Designing a minibinder against a GCN5-related N-acetyltransferase

The target is a GCN5-related N-acetyltransferase from Alphaproteobacteria. Its site spans a helical face and neighbouring strands and loops, mixing hydrophobic and charged side chains.

Target sequence: MREPRIPSITTDRLTLRGFSATDRDAYAALRGDPDVVRYLPGGEALVAFAEQIADTRIAAFREGWKRGFGVWAVEEAATGTFVGQAGLAAMDRTADVEVLYALARPYWGKGFAREAAAAALRFGFERVGLDRIVAFVLPENGASARVLEAVGLRSTGETDYNGFKVQGFAIEADEWRANGWVRK

Starting 68-residue binder: MLSIEEYKERVISLLRQIDRAMRGYPNPDNEIFFKYLVESLDKEQLKKLYEALIKYAEKYGIKYYIIS

The predicted pose of the binder on its target:
């Protein structure tokens, strides 16, 4: 089966593009950084497997795009340097779609996560036609919560699963369009 | 002694349980990734990952069960 065409998006400073095999080493470095993976499922348990993750996760990202949306490799537009991942992921059992991102440490504090998340939201609402986009953040991950709020998601409260708490966020398509309408 | 297949089943089950605990619901793209990852590992790597995932879940208070 042919690989799906993955659209590219250019922002002021970033290019969001499909992952390719040439991203393998940079992605392994991302997954091997304990500070980056701290809030990802499995966290430090997976650091020792960063190479195997890079070998398999890129293929999984490409496969996921068959549904019409997915996760991009994020690069700095001026240099072509790998920055991290950002995009949209389907949720099992709920029809919801979540926005997600993880950037390499040198690119923190520059507004890149906000810029990438905003681009993913626009794609989801304008190109895919999603009704809403959600996100889930560990309570101690305040940086991620601030990014989500900055791009317009509102807190929906805590979810408790087996005693493990996460903060929910959401934005509806009508809410997103109304904000864009006002700014025009 | 567990076979490689039994380790694969236990590891992927733990990954699913951790993913669900941290995200609230399973993510199909993570499911694809978990399957690819487990298939890429030999038995020694699977045992190491299995033990690391148990330690991780216990460290962070994630409740889990071991499939038979």

All structures and binding effects here are computed, and would take experiments to confirm. Each candidate is built on and compared with the reference, the best design so far.

The first candidate is L15N/L37I. Binder Leu15 grazes target Leu46, while Leu37 rests on target Gln52 and Ile53. Computed binding goes down sharply. Asn15 finds no steady partner, and Ile37 keeps only Ile53. A polar residue at 15 and a beta-branched one at 37 may disturb the seating of their helices.

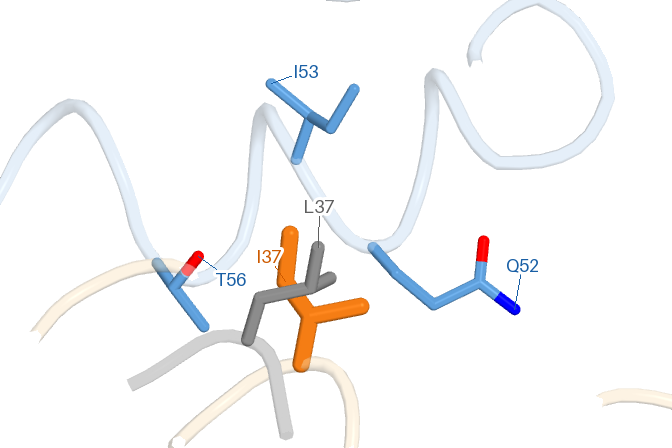
L37I near target Gln52, Ile53 and Thr56, with the old side chain gray, the new one orange and the target's residues blue. These views use one predicted model apiece and draw its polar contacts as dashes; the text goes by what most predictions agree on, which may be fewer bonds.

In N30H/K63R, binder Asn30 starts with a hydrogen bond to target Arg57, and Lys63 lies against target Asn162. Predicted binding is reduced. His30 loses the hydrogen bond and Arg63 only brushes Asn162, so either bulkier replacement may be a poorer fit.

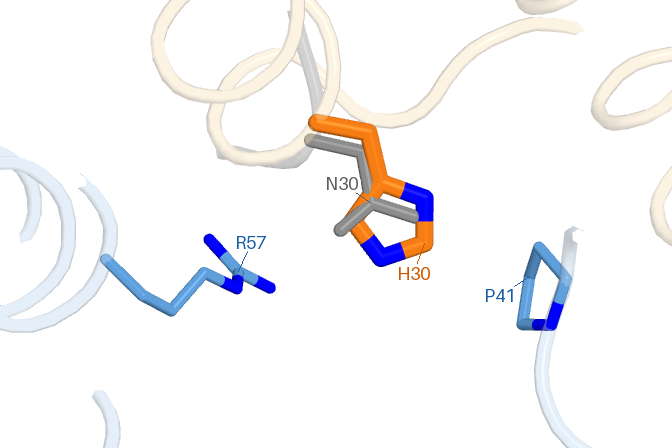
N30H beside target Pro41 and Arg57.

N30D/L49Y changes the same partner of target Arg57, along with binder Leu49, which packs against target Phe49. The pair is predicted to weaken binding greatly. Asp30 forms a salt bridge with Arg57 and Tyr49 adds target Leu46, but binder Ala21 and Leu37 each lose a contact. The large ring may shift the helices, though the contacts do not clearly explain so steep a fall.

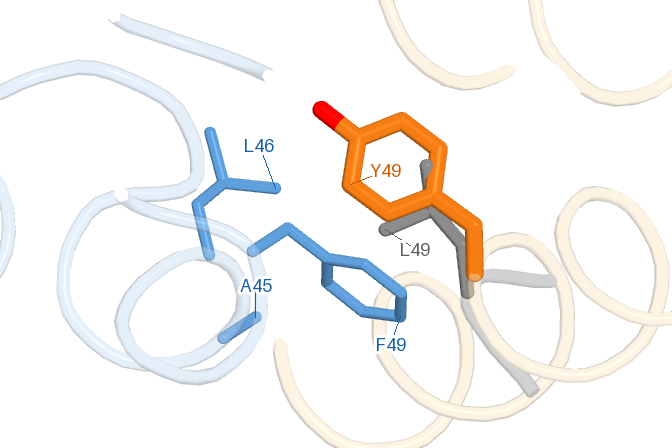
L49Y with target Ala45, Leu46 and Phe49.

L15S/L37S replaces the binder leucines near target Leu46 and on target Gln52 and Ile53. This candidate badly underperforms in silico, and no reliable bound arrangement emerges. Serine is small and polar, so it probably removes hydrophobic packing needed by the interface or by the binder's own fold.

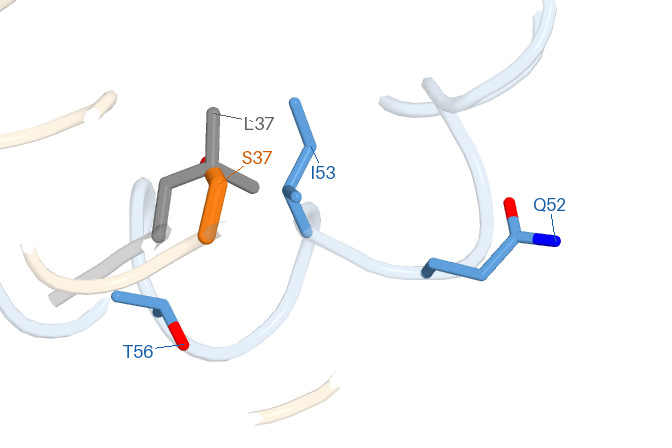
L37S with target Gln52, Ile53 and Thr56.

Next comes Q45I/Y60N. Binder Gln45 skims target Phe49 and Gln52, and Tyr60 both packs against and hydrogen-bonds to target Glu44. Computed binding goes down. Ile45 settles on Phe49, but Asn60 leaves Glu44 and hardly reaches target Phe164. Losing the tyrosine is the likelier cost.

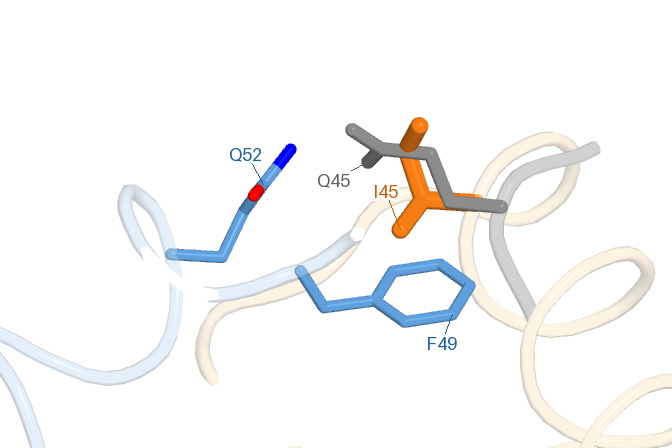
Q45I next to target Phe49 and Gln52.

M22N/K48Q alters binder Met22, nestled among target Leu40, Pro41, Leu138 and Phe164, and Lys48, which lies on target Phe49. These swaps are predicted to diminish binding. Asn22 retains only Phe164, and Gln48 makes faint contact with Phe49. A short amide seems ill suited to the hydrophobic pocket around position 22.

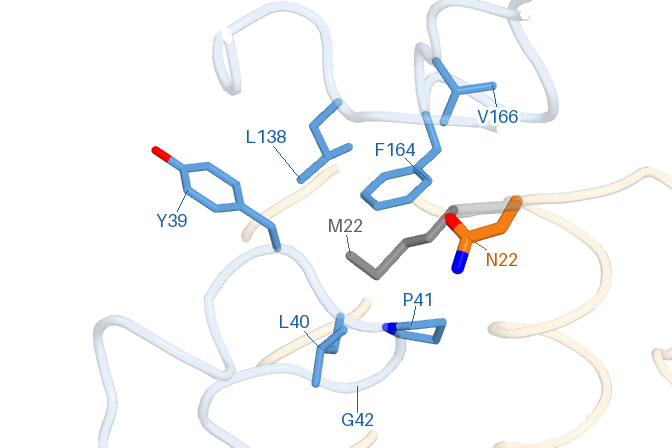
M22N among target Leu40, Pro41, Leu138 and Phe164.

In F33H/L53I, binder Phe33 sits on target Ile53 and Arg57, while Leu53 just reaches target Ala45. Predicted binding is essentially unchanged. His33 keeps both partners and adds a hydrogen bond to target Thr56, and Ile53 of the binder remains peripheral. The new bond may merely offset a less hydrophobic ring.

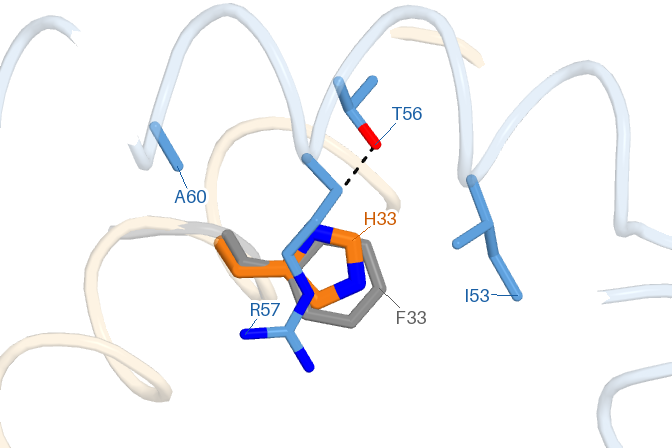
F33H with target Ile53, Thr56, Arg57 and Ala60.

P26V/F33W changes that phenylalanine again, together with binder Pro26, whose backbone hydrogen-bonds to that of target Asp92. The candidate outperforms in silico and becomes the reference. Trp33 covers target Ile53, Thr56, Arg57 and Ala60 and hydrogen-bonds to Thr56. Val26 keeps the backbone bond and adds another to Asp92, plausibly because valine has the backbone NH that proline lacks. Histidine also bonded to Thr56, so the indole's larger surface may matter, but neither swap is tested alone.

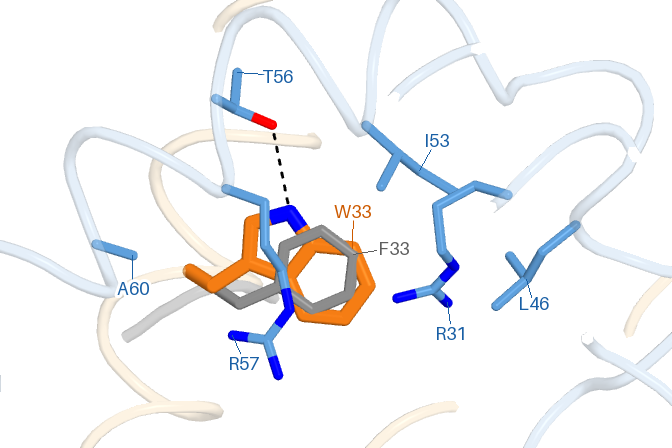
F33W against target Ile53, Thr56, Arg57 and Ala60.

On this background, N30D/Y56E replaces binder Asn30, bonded to target Arg57, and Tyr56, which lies along target Gly42 through Ala45. Predicted binding is reduced. Asp30 again pairs with Arg57, but Glu56 touches only Gly42 and Ala45, and binder Lys59 loses its salt bridge to target Glu44. An acid near Glu44 is probably a poor substitute for a flat ring.

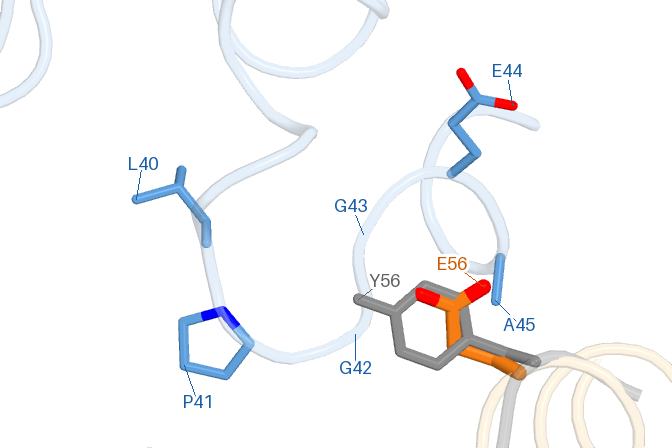
Y56E along target Gly42, Gly43, Glu44 and Ala45.

P28K/K48E involves binder Pro28, on target Ala90, Met91 and Asp92, and Lys48, on target Phe49. Computed binding stays about level, so the reference stands. Lys28 keeps those contacts and adds a backbone hydrogen bond to Ala90. Glu48 still packs on Phe49, suggesting that the sign of the charge matters little there.

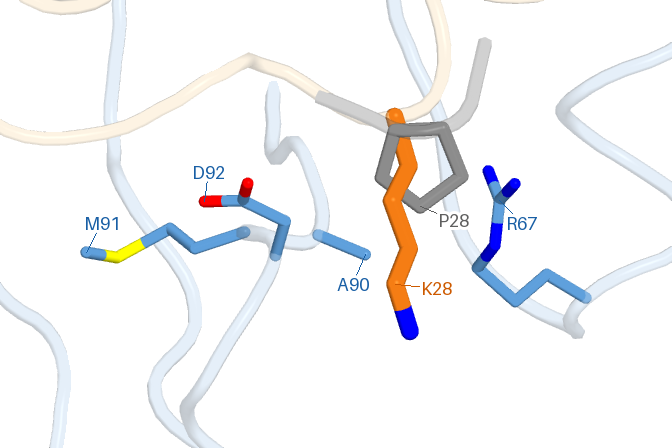
P28K with target Arg67, Ala90, Met91 and Asp92.

D29E/Q45T changes binder Asp29, salt-bridged to target Arg67, and Gln45, at the fringe of target Phe49 and Gln52. Predicted binding is much the same, and neither swap is kept. Glu29 trades the bridge for contact with target Gly64, while Thr45 packs on Phe49. The bridge appears dispensable, or else the new packing compensates.

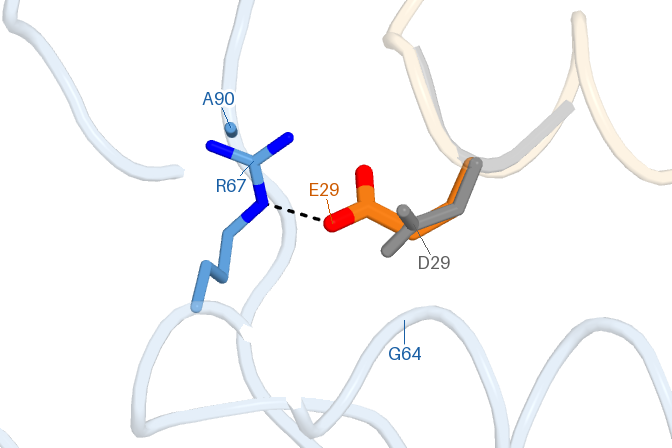
D29E near target Gly64, Arg67 and Ala90.

In D19K/L41Q, binder Asp19 touches target Pro41, and binder Leu41 leans on target Phe49 and Gln52. Computed binding goes down steeply, and the binder has no dependable placement on the target. With no contacts to inspect, either the charge reversal or the loss of hydrophobic cover on Phe49 could be responsible.

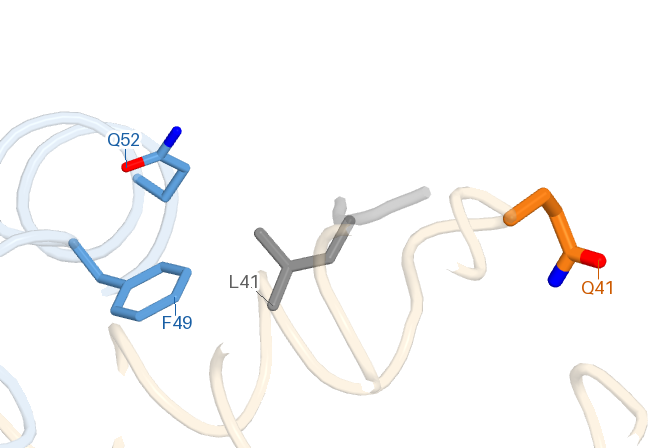
L41Q near target Phe49 and Gln52, with the variant laid onto the earlier design's pose.

Y56L/Y60F replaces two binder tyrosines: Tyr56 along target Gly42 through Ala45, and Tyr60, hydrogen-bonded to target Glu44. Predicted binding is greatly reduced. Leu56 reaches only Gly42 and Ala45, and Phe60 packs on target Phe164 instead of Glu44. Hydrophobicity alone seems insufficient here, where tyrosine offers both a broad face and a hydroxyl.

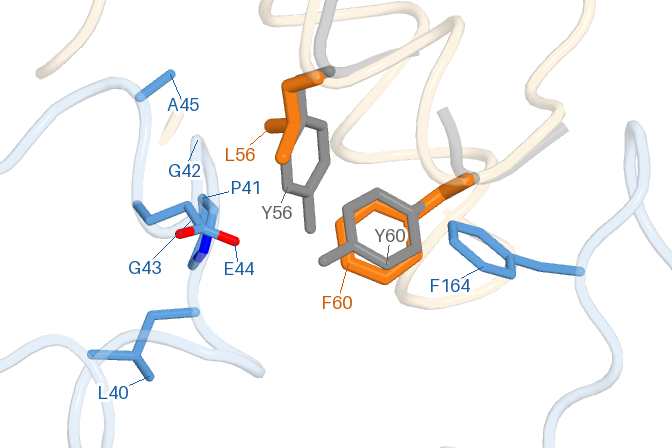
Y56L/Y60F with target Gly42, Gly43, Glu44, Ala45 and Phe164.

L49A/L53Y changes binder Leu49, on target Phe49, and Leu53, loosely touching target Ala45 and Leu46. The combination is predicted to weaken binding severely. Ala49 scarcely reaches Phe49. Tyr53 packs on target Gly42, Ala45 and Leu46, but binder Ile18, Asp19 and Arg23 all leave target Pro41. The ring may wedge the first helix away, while alanine leaves a gap.

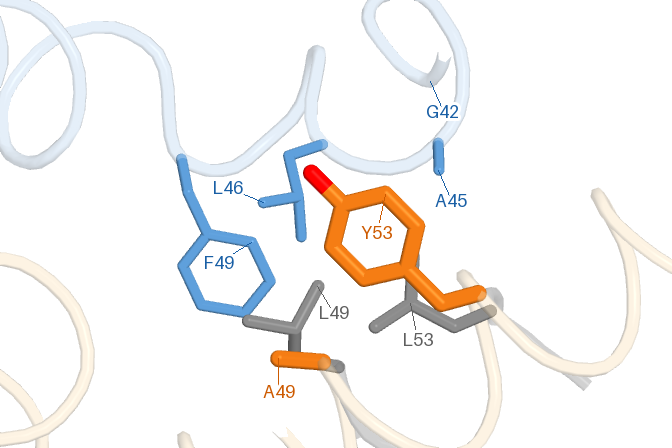
L49A/L53Y with target Gly42, Ala45, Leu46 and Phe49.

For M22Y/Y25G, binder Met22 now contacts target Pro41 and Phe164, and Tyr25 contacts target Met91, Thr94 and Phe136. The pair is predicted to boost binding and becomes the reference. Tyr22 keeps both partners, adds target Phe136, Leu138 and Val166, and hydrogen-bonds to the Phe136 backbone. Gly25 only grazes target Asp92, and binder Arg23 gains contact with Phe136. Tyrosine likely fills the pocket better, and glycine may make room, but their shares cannot be separated.

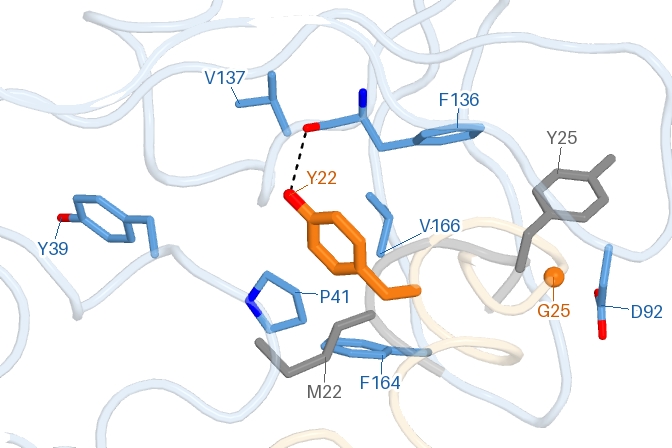
M22Y/Y25G with target Pro41, Asp92, Phe136, Phe164 and Val166.

P28K/Q45K changes binder Pro28, now against target Arg67, Ala90 and Met91, and Gln45, now on target Phe49. Computed binding hardly moves, and the reference stays. Lys28 again bonds to the Ala90 backbone and touches target Asp92, while Lys45 adds target Gln52. Both positions seem tolerant, with extra contacts bringing no evident benefit.

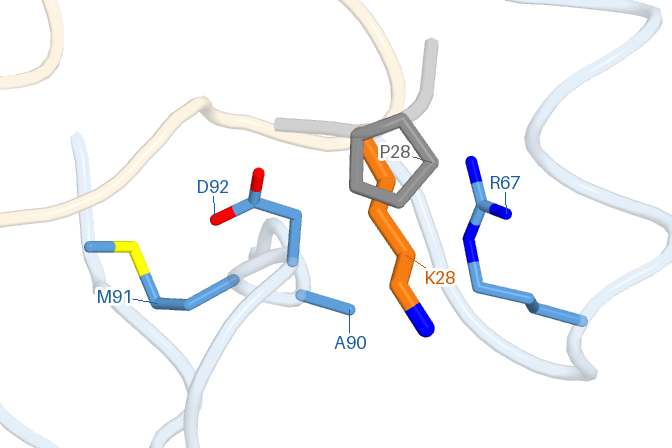
P28K beside target Arg67, Ala90, Met91 and Asp92.

The best design overall carries M22Y/Y25G/P26V/F33W. Its predicted binding is greatly improved over the start, and its interface is modelled with confidence.

Final sequence: MLSIEEYKERVISLLRQIDRAYRGGVNPDNEIWFKYLVESLDKEQLKKLYEALIKYAEKYGIKYYIIS

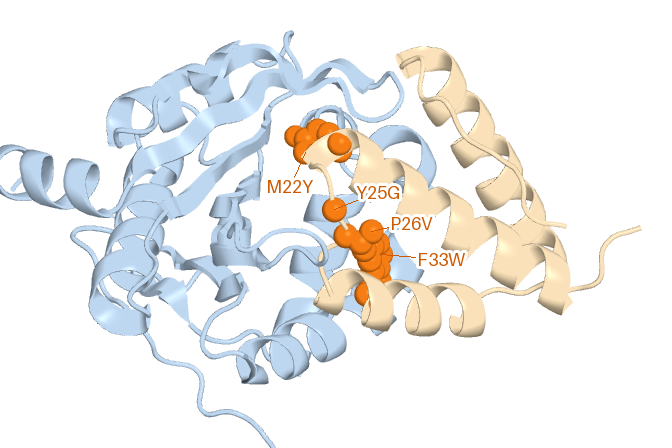
The whole final complex, with the target pale blue, the binder pale orange and side chains that differ from the start as orange spheres.

For this target, the predictions favor large aromatics that can also hydrogen-bond: tyrosine at binder position 22, in the pocket of target Pro41, Phe136, Leu138, Phe164 and Val166, and tryptophan at 33, over target Ile53, Thr56 and Arg57. These arrive with glycine at 25 and valine at 26, whose backbone binds target Asp92. The predictions also favor keeping binder Tyr56 against the target's Pro41 to Glu44 stretch, Tyr60 nearby (finally on target Leu138 and Phe164), and Asn30 facing target Arg57. Binder leucines 37, 41 and 49 cover target Leu46, Phe49 and Gln52 and are best retained, as is Leu15. Binder positions 28, 29, 45 and 48 appear more forgiving.

The predictions disfavor polar replacements for those leucines, a much larger or smaller residue at 49, a short amide at 22 and nonaromatic residues at 56. Tyrosine at 53 and lysine at 19 are also suspect. Because every candidate pairs two swaps, these preferences for single positions remain inferences.